Mutating a minibinder against a plant F5/8 type C domain

A methionine lay at the heart of the site studied here, on a strand of an F5/8 type C domain-containing protein from Mesangiospermae. Its partner was a helical minibinder of 79 residues. Every structure and binding outcome below was computed, and nothing was measured.

Target sequence: MATNTCERFQHRRSSYKELQYISDGDNNGVIYYAGTSFGKHQWINPVLAKNITVTASSPNSRYTDPKALVSKNYQGTCFAGPRREDGKMCSWWMVDIGQEHQLMCNYYTVRQDGSTTFMRSWVLQGSMDGRSWTSLRVHEDDQTICQPGQFASWPITGPSALLPFRFFRVMLTGPATGVSNTCNLCICFLELYGYFR

Starting binder: MSEFSSSDIREYERRFRAVLDSSDPDRAFAEVLIEMARDGSDMDLLFLFSEWYRKNGGSASDSSLLEAFVRFLEWLRRQ

A model of the two together, with the target as the first chain:
């Protein structure tokens, strides 16, 4: 009896931090926060700090560079090219915020790279284990991105916004615009917001 | 290091089973999660679910995170 009524709600004070979306390209998201080593140091690129791992569907290269995806000021060419998975061409960027951390993601921001290859159908996904993926926001023929270097942001309002994930992935579900390279996911910045631990 | 009371876990289990049986389970699930998030004391349960799910993986029989969450509550009740 005493243990089941011992004021366990005090451990409910387990720290979590609200990383609130304020505006596109703000310094309030988890990827920026990782650049400060989660509040401990001055900012450096979170991939260089080794606090976040970024991977793409295509091999790292000059234009597929994990460091660029997590730098809001980069506006050049940056894309994840397709990979054949189970007979399908899949193009994605993935961020692992680290085994000690989880985010209930309720908002996210991307930035279009310098090209006119604009994504139209894509999904933001979360995963607790890096293998099973849950859709956070589905975009179908979304016309929001229509200029090089454009920021765009969206809320995550379904039940998945209140589930803590470690891994996050932006994945094309249809071709991008243009006459060539329509399987390239051409974003140069990703940021994620919500309740972080 | 902390524990959840058996009566609280059983109440959540009953409530989420009712969510499964509702006319709009996804919406009902979202409403309960929002309520849990508003009451910060329940956030640790959601973080614990994520840890459990990572270790145990999804089940082929789970058709949703809601079903996985109910299995998690059953597991937790038995601890």
């Amino acid at each position: 009896m005493a243990t089941n009524t011992c004021e366990r709600f005090q451990h409910r004070r387990s720290s979590y931090k609200e990383l609130q979306y304020i505006s596109d390209g703000d310094n309030n998201g988890v990827i920026y926060y990782a650049g400060t080593s989660f509040g401990k140091h001055q900012w450096i690129n979170p991939v260089l700090a080794k606090n976040i791992t970024v991977t793409a569907s295509s091999p790292n290269s000059r234009y597929t560079d994990p460091k660029a995806l997590v730098s809001k000021n980069y506006q050049g060419t940056c894309f994840a090219g397709p990979r054949r998975e189970d007979g399908k061409m899949c193009s994605w960027w993935m961020v692992d915020i680290g085994q000690e951390h989880q985010l209930m993601c309720n908002y996210y921001t991307v930035r279009q790279d310098g090209s006119t290859t604009f994504m139209r159908s894509w999904v933001l996904q979360g995963s607790m284990d890096g293998r099973s993926w849950t859709s956070l926001r589905v975009h179908e023929d979304d016309q929001t991105i229509c200029q090089p270097g454009q920021f765009a942001s969206w809320p995550i309002t379904g039940p998945s916004a209140l589930l803590p994930f470690r891994f996050f992935r932006v994945m094309l579900t249809g071709p991008a615009t243009g006459v060539s390279n329509t399987c390239n996911l051409c974003i140069c910045f990703l940021e994620l917001y919500g309740y972080f631990r | 290091m902390s524990e959840f009371s058996s009566s609280d876990i059983r109440e959540y289990e009953r409530r989420f089973r009712a969510v499964l049986d509702s006319s709009d389970p996804d919406r009902a699930f979202a409403e309960v999660l929002i309520e849990m998030a508003r009451d910060g004391s329940d956030m640790d349960l959601l973080f614990l679910f994520s840890e459990w799910y990572r270790k145990n993986g999804g089940s082929a029989s789970d058709s949703s995170l809601l079903e996985a969450f109910v299995r998690f509550l059953e597991w937790l009740r038995r601890q």

That methionine, target M104, was surrounded by Y16, P164, Y195 and R197, while a short target helix presented P159 and L162 nearby. The binder began with helix 3 across the M104 surface and helix 2 against the short helix. Each round was compared with the reference, meaning the best design up to that point. All mutations were in the binder.

Round 1. Predicted affinity after M43->W stood below that of the reference, the starting design. Binder M43, on helix 3, had rested against target Y16, M104 and Y195, whereas the tryptophan variant could not be placed with confidence. A rigid double ring was probably too bulky for the space between these side chains. The mutation was dropped.

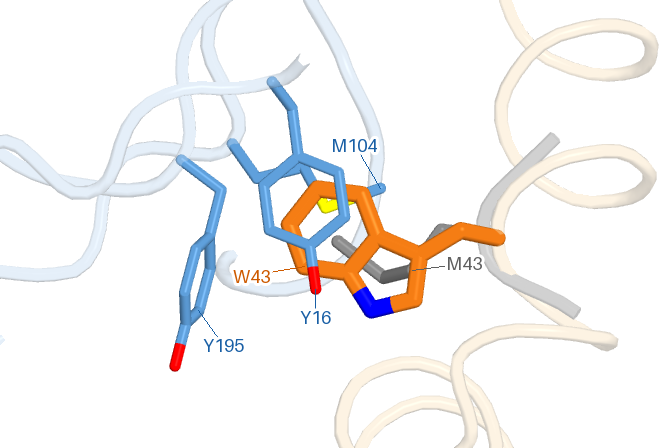
M43->W overlaid on the earlier pose near target Y16, M104 and Y195, with the old side chain gray, the new one orange and target residues blue. Dashes in these pictures mark polar contacts in a single prediction; the text counts only contacts that most of the models share.

Round 2. A37->R on the binder sent predicted binding up. The alanine on helix 2 had only grazed target L162, but arginine reached N106 and Y195. Its long stem and polar tip plausibly suited a spot offering both an aromatic ring and an amide. The pose also shifted: binder F29 and L46 gained contact with target L162, while the salt bridge from binder D44 to target R197 was among the losses. This variant became the reference.

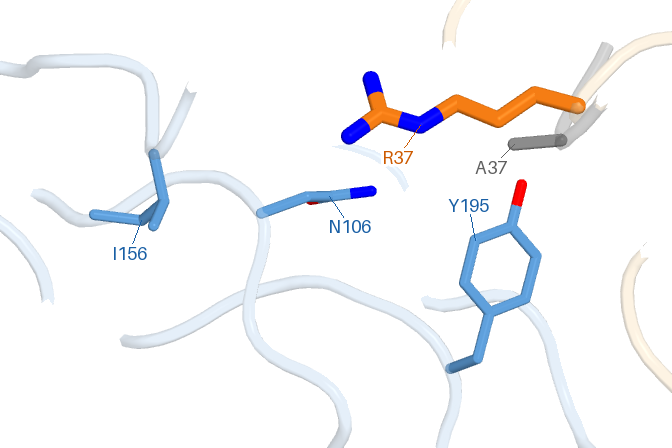
A37->R with target N106, I156 and Y195, the old binder overlaid on the new pose.

Round 3. Upon F29->G + L48->D, the complex was predicted to form about as readily as before. Binder F29 on helix 2 had covered target G158, P159 and L162, and L48 on helix 3 had met F9 and H11. Neither replacement kept a steady contact. New contacts, including binder D26 with target P159 and binder L33 with target L162, may have compensated. The pair was not kept.

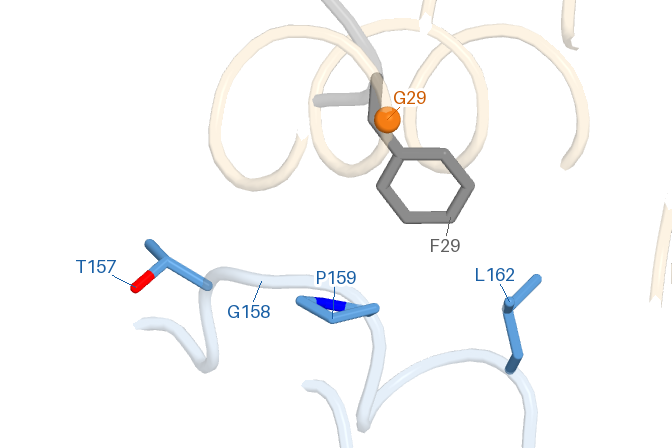
F29->G beside target T157, G158, P159 and L162.

Round 4. The F4->Y change was neutral for predicted binding. This binder loop residue brushed target F9 and H11 as phenylalanine, and only F9 as tyrosine. So far out on the rim, an added hydroxyl probably had little to gain or disturb. The reference stayed as it was.

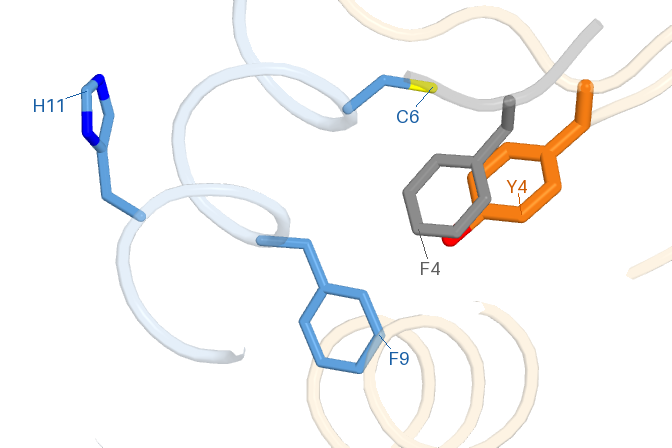
F4->Y near target C6, F9 and H11.

Round 5. Modelled affinity after Y53->R fell below that of the reference. The tyrosine on binder helix 3 had leaned on target L163, and with arginine there was no reliable pose. A flat ring can shield a leucine from water, a job that a flexible, charged side chain likely did less well. Y53 was retained.

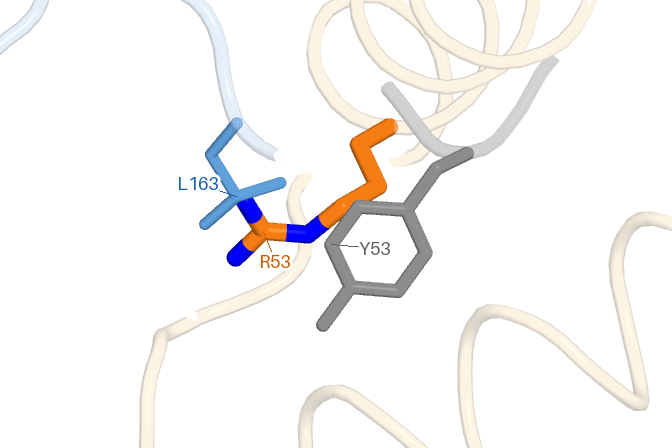
Y53->R next to target L163.

Round 6. With G40->P on the binder, predicted binding went up. Both residues made only glancing contact with target Y16, so the contacts did not explain the gain. Position 40 lay at the beginning of helix 3, where proline is often well tolerated, and its ring may have steadied a backbone that glycine left loose. P40 joined R37 in the reference.

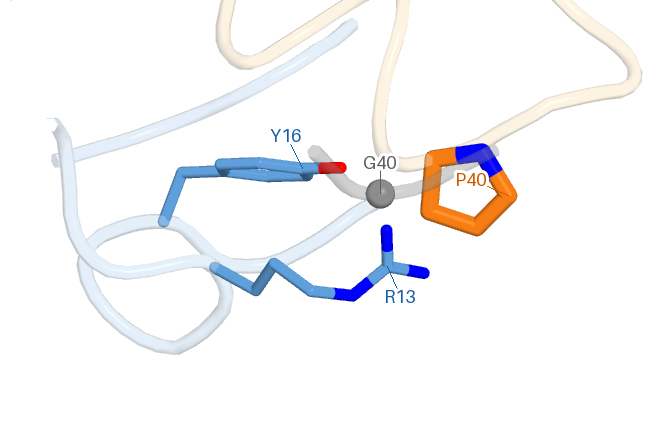
G40->P near target R13 and Y16.

Round 7. Upon W75->Y, the modelled complex formed about as readily as that of the reference. The tryptophan on binder helix 4 had touched target F9, while tyrosine found no lasting partner. The pose moved, bringing binder M43 onto target M104 but separating binder R37 from N106 and binder L46 from L162. The F9 contact appeared dispensable, and the mutation was set aside.

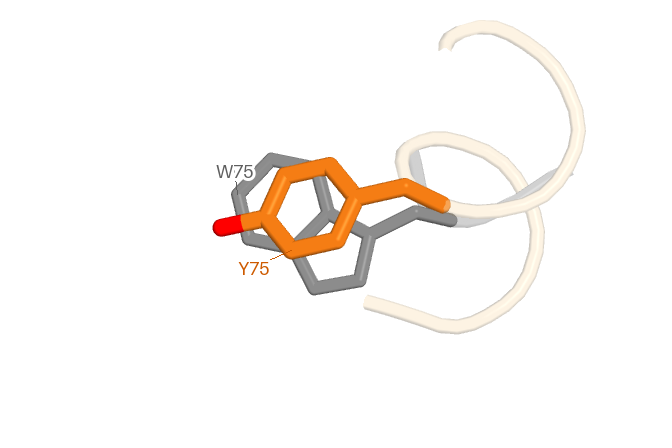
W75->Y, the old binder overlaid on the new pose, with no target residue near enough to draw.

Round 8. The F47->I change hurt predicted binding severely. Binder F47, in the middle of helix 3, had spanned target Y16, M104, P164, Y195 and R197, and the isoleucine variant yielded no trustworthy pose. Isoleucine is also hydrophobic, but shorter and branched near the backbone, so this wide surface seemed to need the reach and flat face of a ring. F47 stayed.

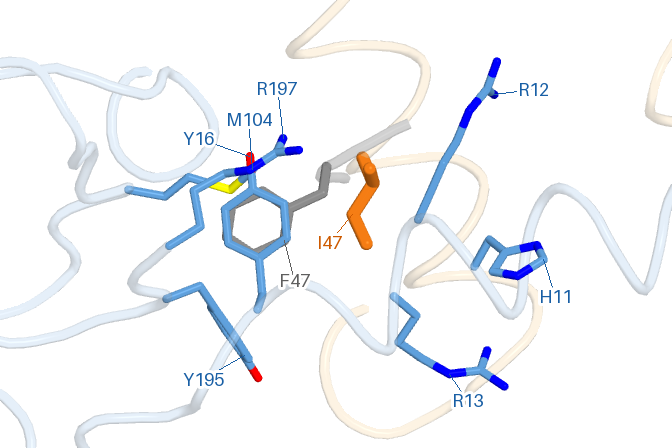
F47->I among target residues including Y16, M104, Y195 and R197.

Round 9. Expected affinity after D26->L + L48->F stood below that of the reference. Binder D26 on helix 2 had skimmed target T157 and P159, where leucine made no steady contact, and position 48 traded target F9 for H11. Binder R37 gained a hydrogen bond to the backbone of target A161, but binder F29 lost T157, G158 and L162. The cost could not be assigned to either mutation alone, and both were dropped.

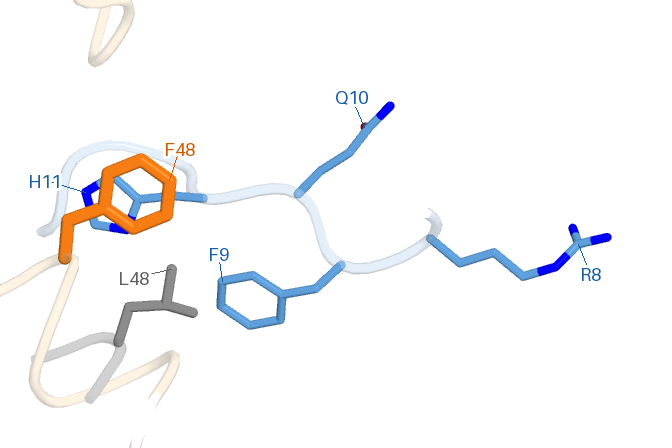
L48->F beside target R8, F9, Q10 and H11.

Round 10. F29->Y on the binder brought predicted binding down. The ring kept target G158, P159 and L162 but lost T157. Elsewhere, binder R37 left target N106 and binder F69 left L162. Since glycine had been tolerated here in round 3, alongside another mutation, the likelier problem was a poorly accommodated hydroxyl that disturbed neighbouring packing. The reference was unchanged.

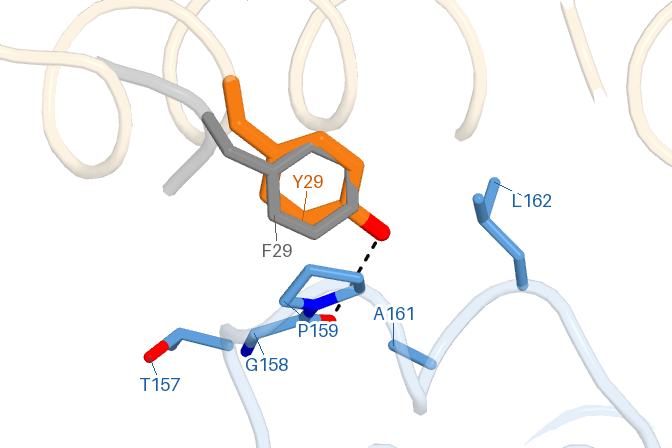
F29->Y against target T157, G158, P159, A161 and L162.

Round 11. Upon F49->L, the complex was predicted to form far less readily. Binder F49 on helix 3 had sat against target L162 and L163, and the leucine variant had no dependable placement. The smaller side chain presumably left a gap against these leucines, or supported the binder's own helices less well. F49 was kept.

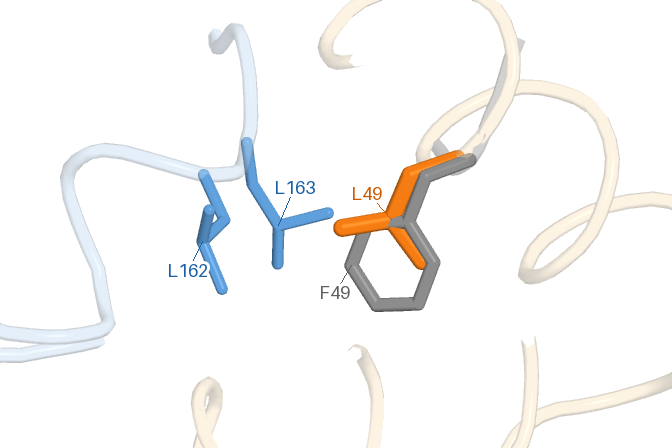
F49->L overlaid on the earlier pose beside target L162 and L163.

Round 12. The S5->P + M43->I change helped predicted binding greatly. Binder position 5, in a loop, had no steady target contact before or after. Isoleucine at 43 met target Y16 and Y195 just as methionine had, and binder D44 gained contact with Y16. A compact, less flexible side chain may have fitted the tyrosines better, and proline may have stiffened the loop, but neither mutation was tried alone. Both entered the reference.

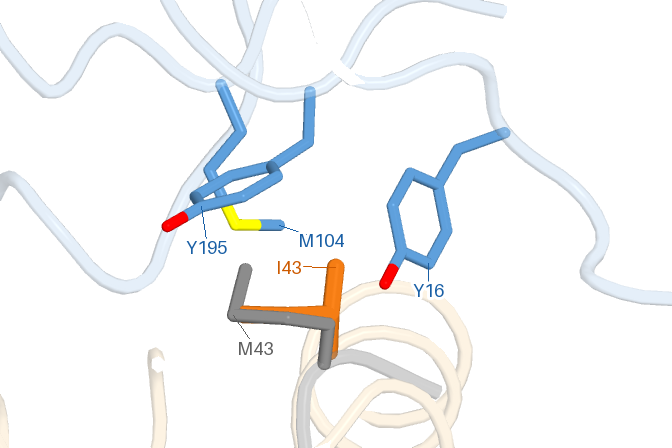
M43->I with target Y16, M104 and Y195.

Round 13. Computed affinity after F47->Y stood about level with that of the reference. Tyrosine kept target M104, P164 and R197, and exchanged packing against Y16 and Y195 for a hydrogen bond to the Y195 backbone. Together with round 8, this suggested that the aromatic ring was what mattered, and that the hydroxyl roughly paid for what it displaced. The mutation was not adopted.

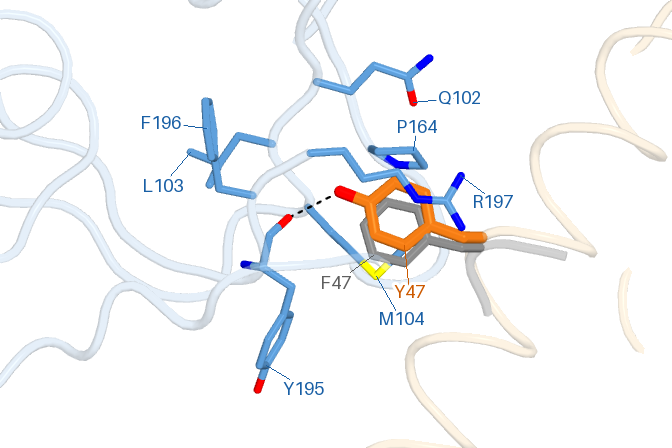
F47->Y among target residues including M104, P164, Y195 and R197.

Round 14. F4->H on the binder left predicted binding flat. Neither side chain held a steady contact with the target, and binder D44 lost its contact with target Y16 at no evident cost. As in round 4, this loop position seemed indifferent to a more polar ring. The reference was retained.

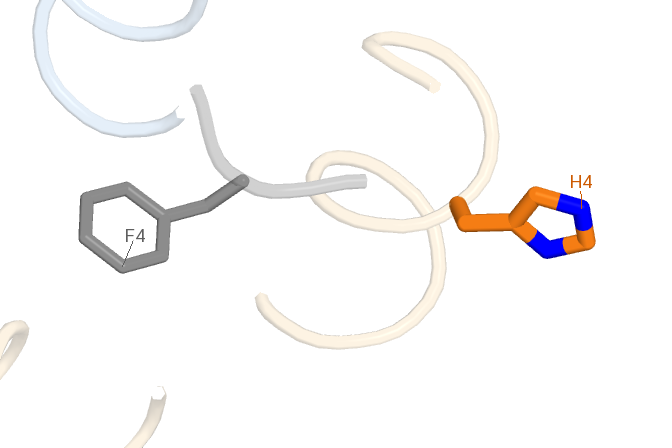
F4->H, the old binder overlaid on the new pose, with no target residue within drawing range.

Round 15. Upon F4->H + S50->Q, the modelled complex formed much less readily. H4 again stayed clear of the target, and its neutral result alone pointed to S50->Q as the cause. Serine on binder helix 3 had tucked against target P164, while glutamine extended to M128 and L163 as well. Binder R54 lost both target M128 and its hydrogen bond to the P164 backbone, and binder L33 lost target T157. The longer side chain probably crowded a close approach, so touching more residues was no advantage. The pair was dropped.

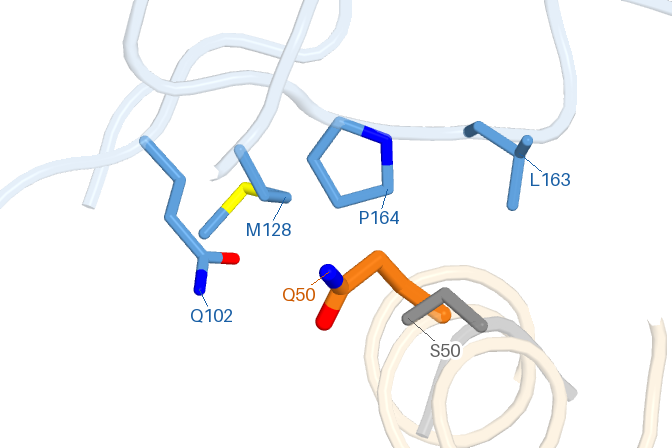
S50->Q with target Q102, M128, L163 and P164.

Round 16. The E51->L change was about neutral for predicted binding. Glutamate on binder helix 3 had formed a salt bridge with target R197, and leucine made no steady contact. Exposed charge pairs often contribute little because water competes for both partners, which may have applied here. E51 remained.

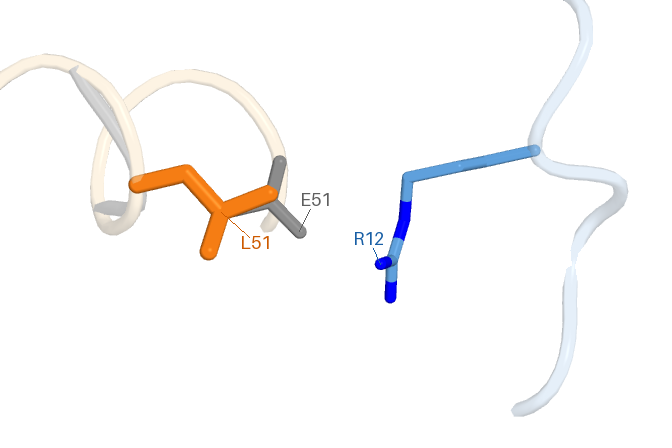
E51->L near target R12, the old binder overlaid on the new pose.

Round 17. Predicted affinity after P40->G stood far below that of the reference. Where proline had only brushed target Y16, glycine made a backbone hydrogen bond to it, but binder R37 lost target Y195. This reversal of round 6 supported the inference that a rigid start to helix 3 was worth more than the added bond. P40 stayed.

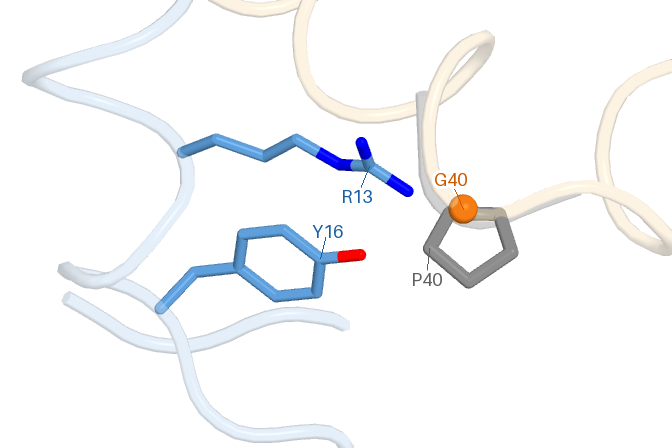
P40->G near target R13 and Y16, the old binder overlaid on the new pose.

Round 18. A30->K + I43->V on the binder drove predicted binding sharply down. Lysine on helix 2 packed against target T157, which alanine had scarcely reached, and valine still met target Y16 and Y195. Valine may have filled that space less fully, or lysine may have crowded the loop, but the contacts did not separate these possibilities. Neither mutation was kept.

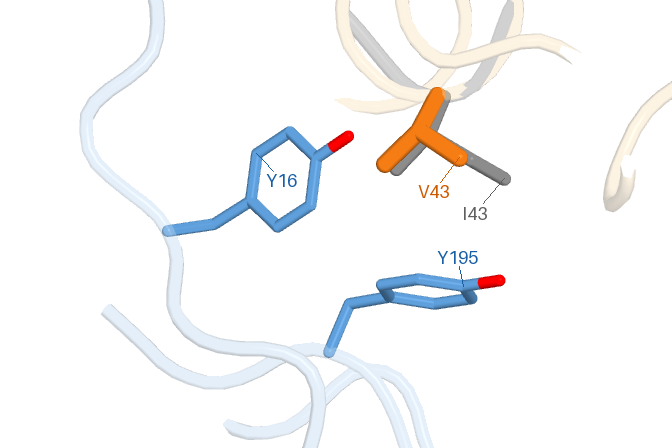
I43->V with target Y16 and Y195, the old binder overlaid on the new pose.

The best design overall came from round 12 and carried S5->P + A37->R + G40->P + M43->I. It was predicted to bind far better than the start, with a confidently modelled interface.

Final binder: MSEFPSSDIREYERRFRAVLDSSDPDRAFAEVLIEMRRDPSDIDLLFLFSEWYRKNGGSASDSSLLEAFVRFLEWLRRQ

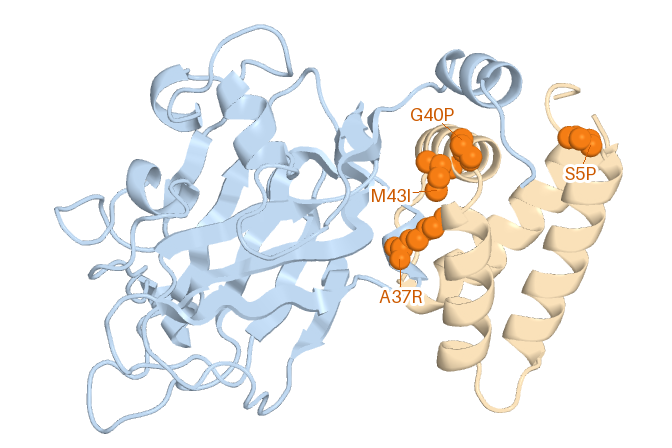
The whole final complex, with the target pale blue, the binder pale orange and side chains that differ from the start as orange spheres.

For this target, the predictions favored aromatic side chains along binder helix 3: phenylalanine or tyrosine at 47 over target M104 and its neighbours, phenylalanine at 49 against L162 and L163, and tyrosine at 53 on L163. They favored a small residue at 50, leaving binder R54 room to reach the target P164 backbone, and proline at 40. Arginine at 37 suited target N106 and Y195, and in the final model also hydrogen-bonded to the I156 backbone. Isoleucine at 43, against target Y16 and Y195, was favored in company with proline at 5.

The predictions disfavored aliphatic replacements at 47 and 49, arginine at 53, glutamine at 50, glycine at 40, tryptophan at 43 and tyrosine at 29, as well as the pairs D26->L + L48->F and A30->K + I43->V. The substitutions tried at binder positions 4, 51 and 75 made little difference by themselves. Overall, the models favored well-fitted hydrophobic packing on a steady helix over extra polar bonds.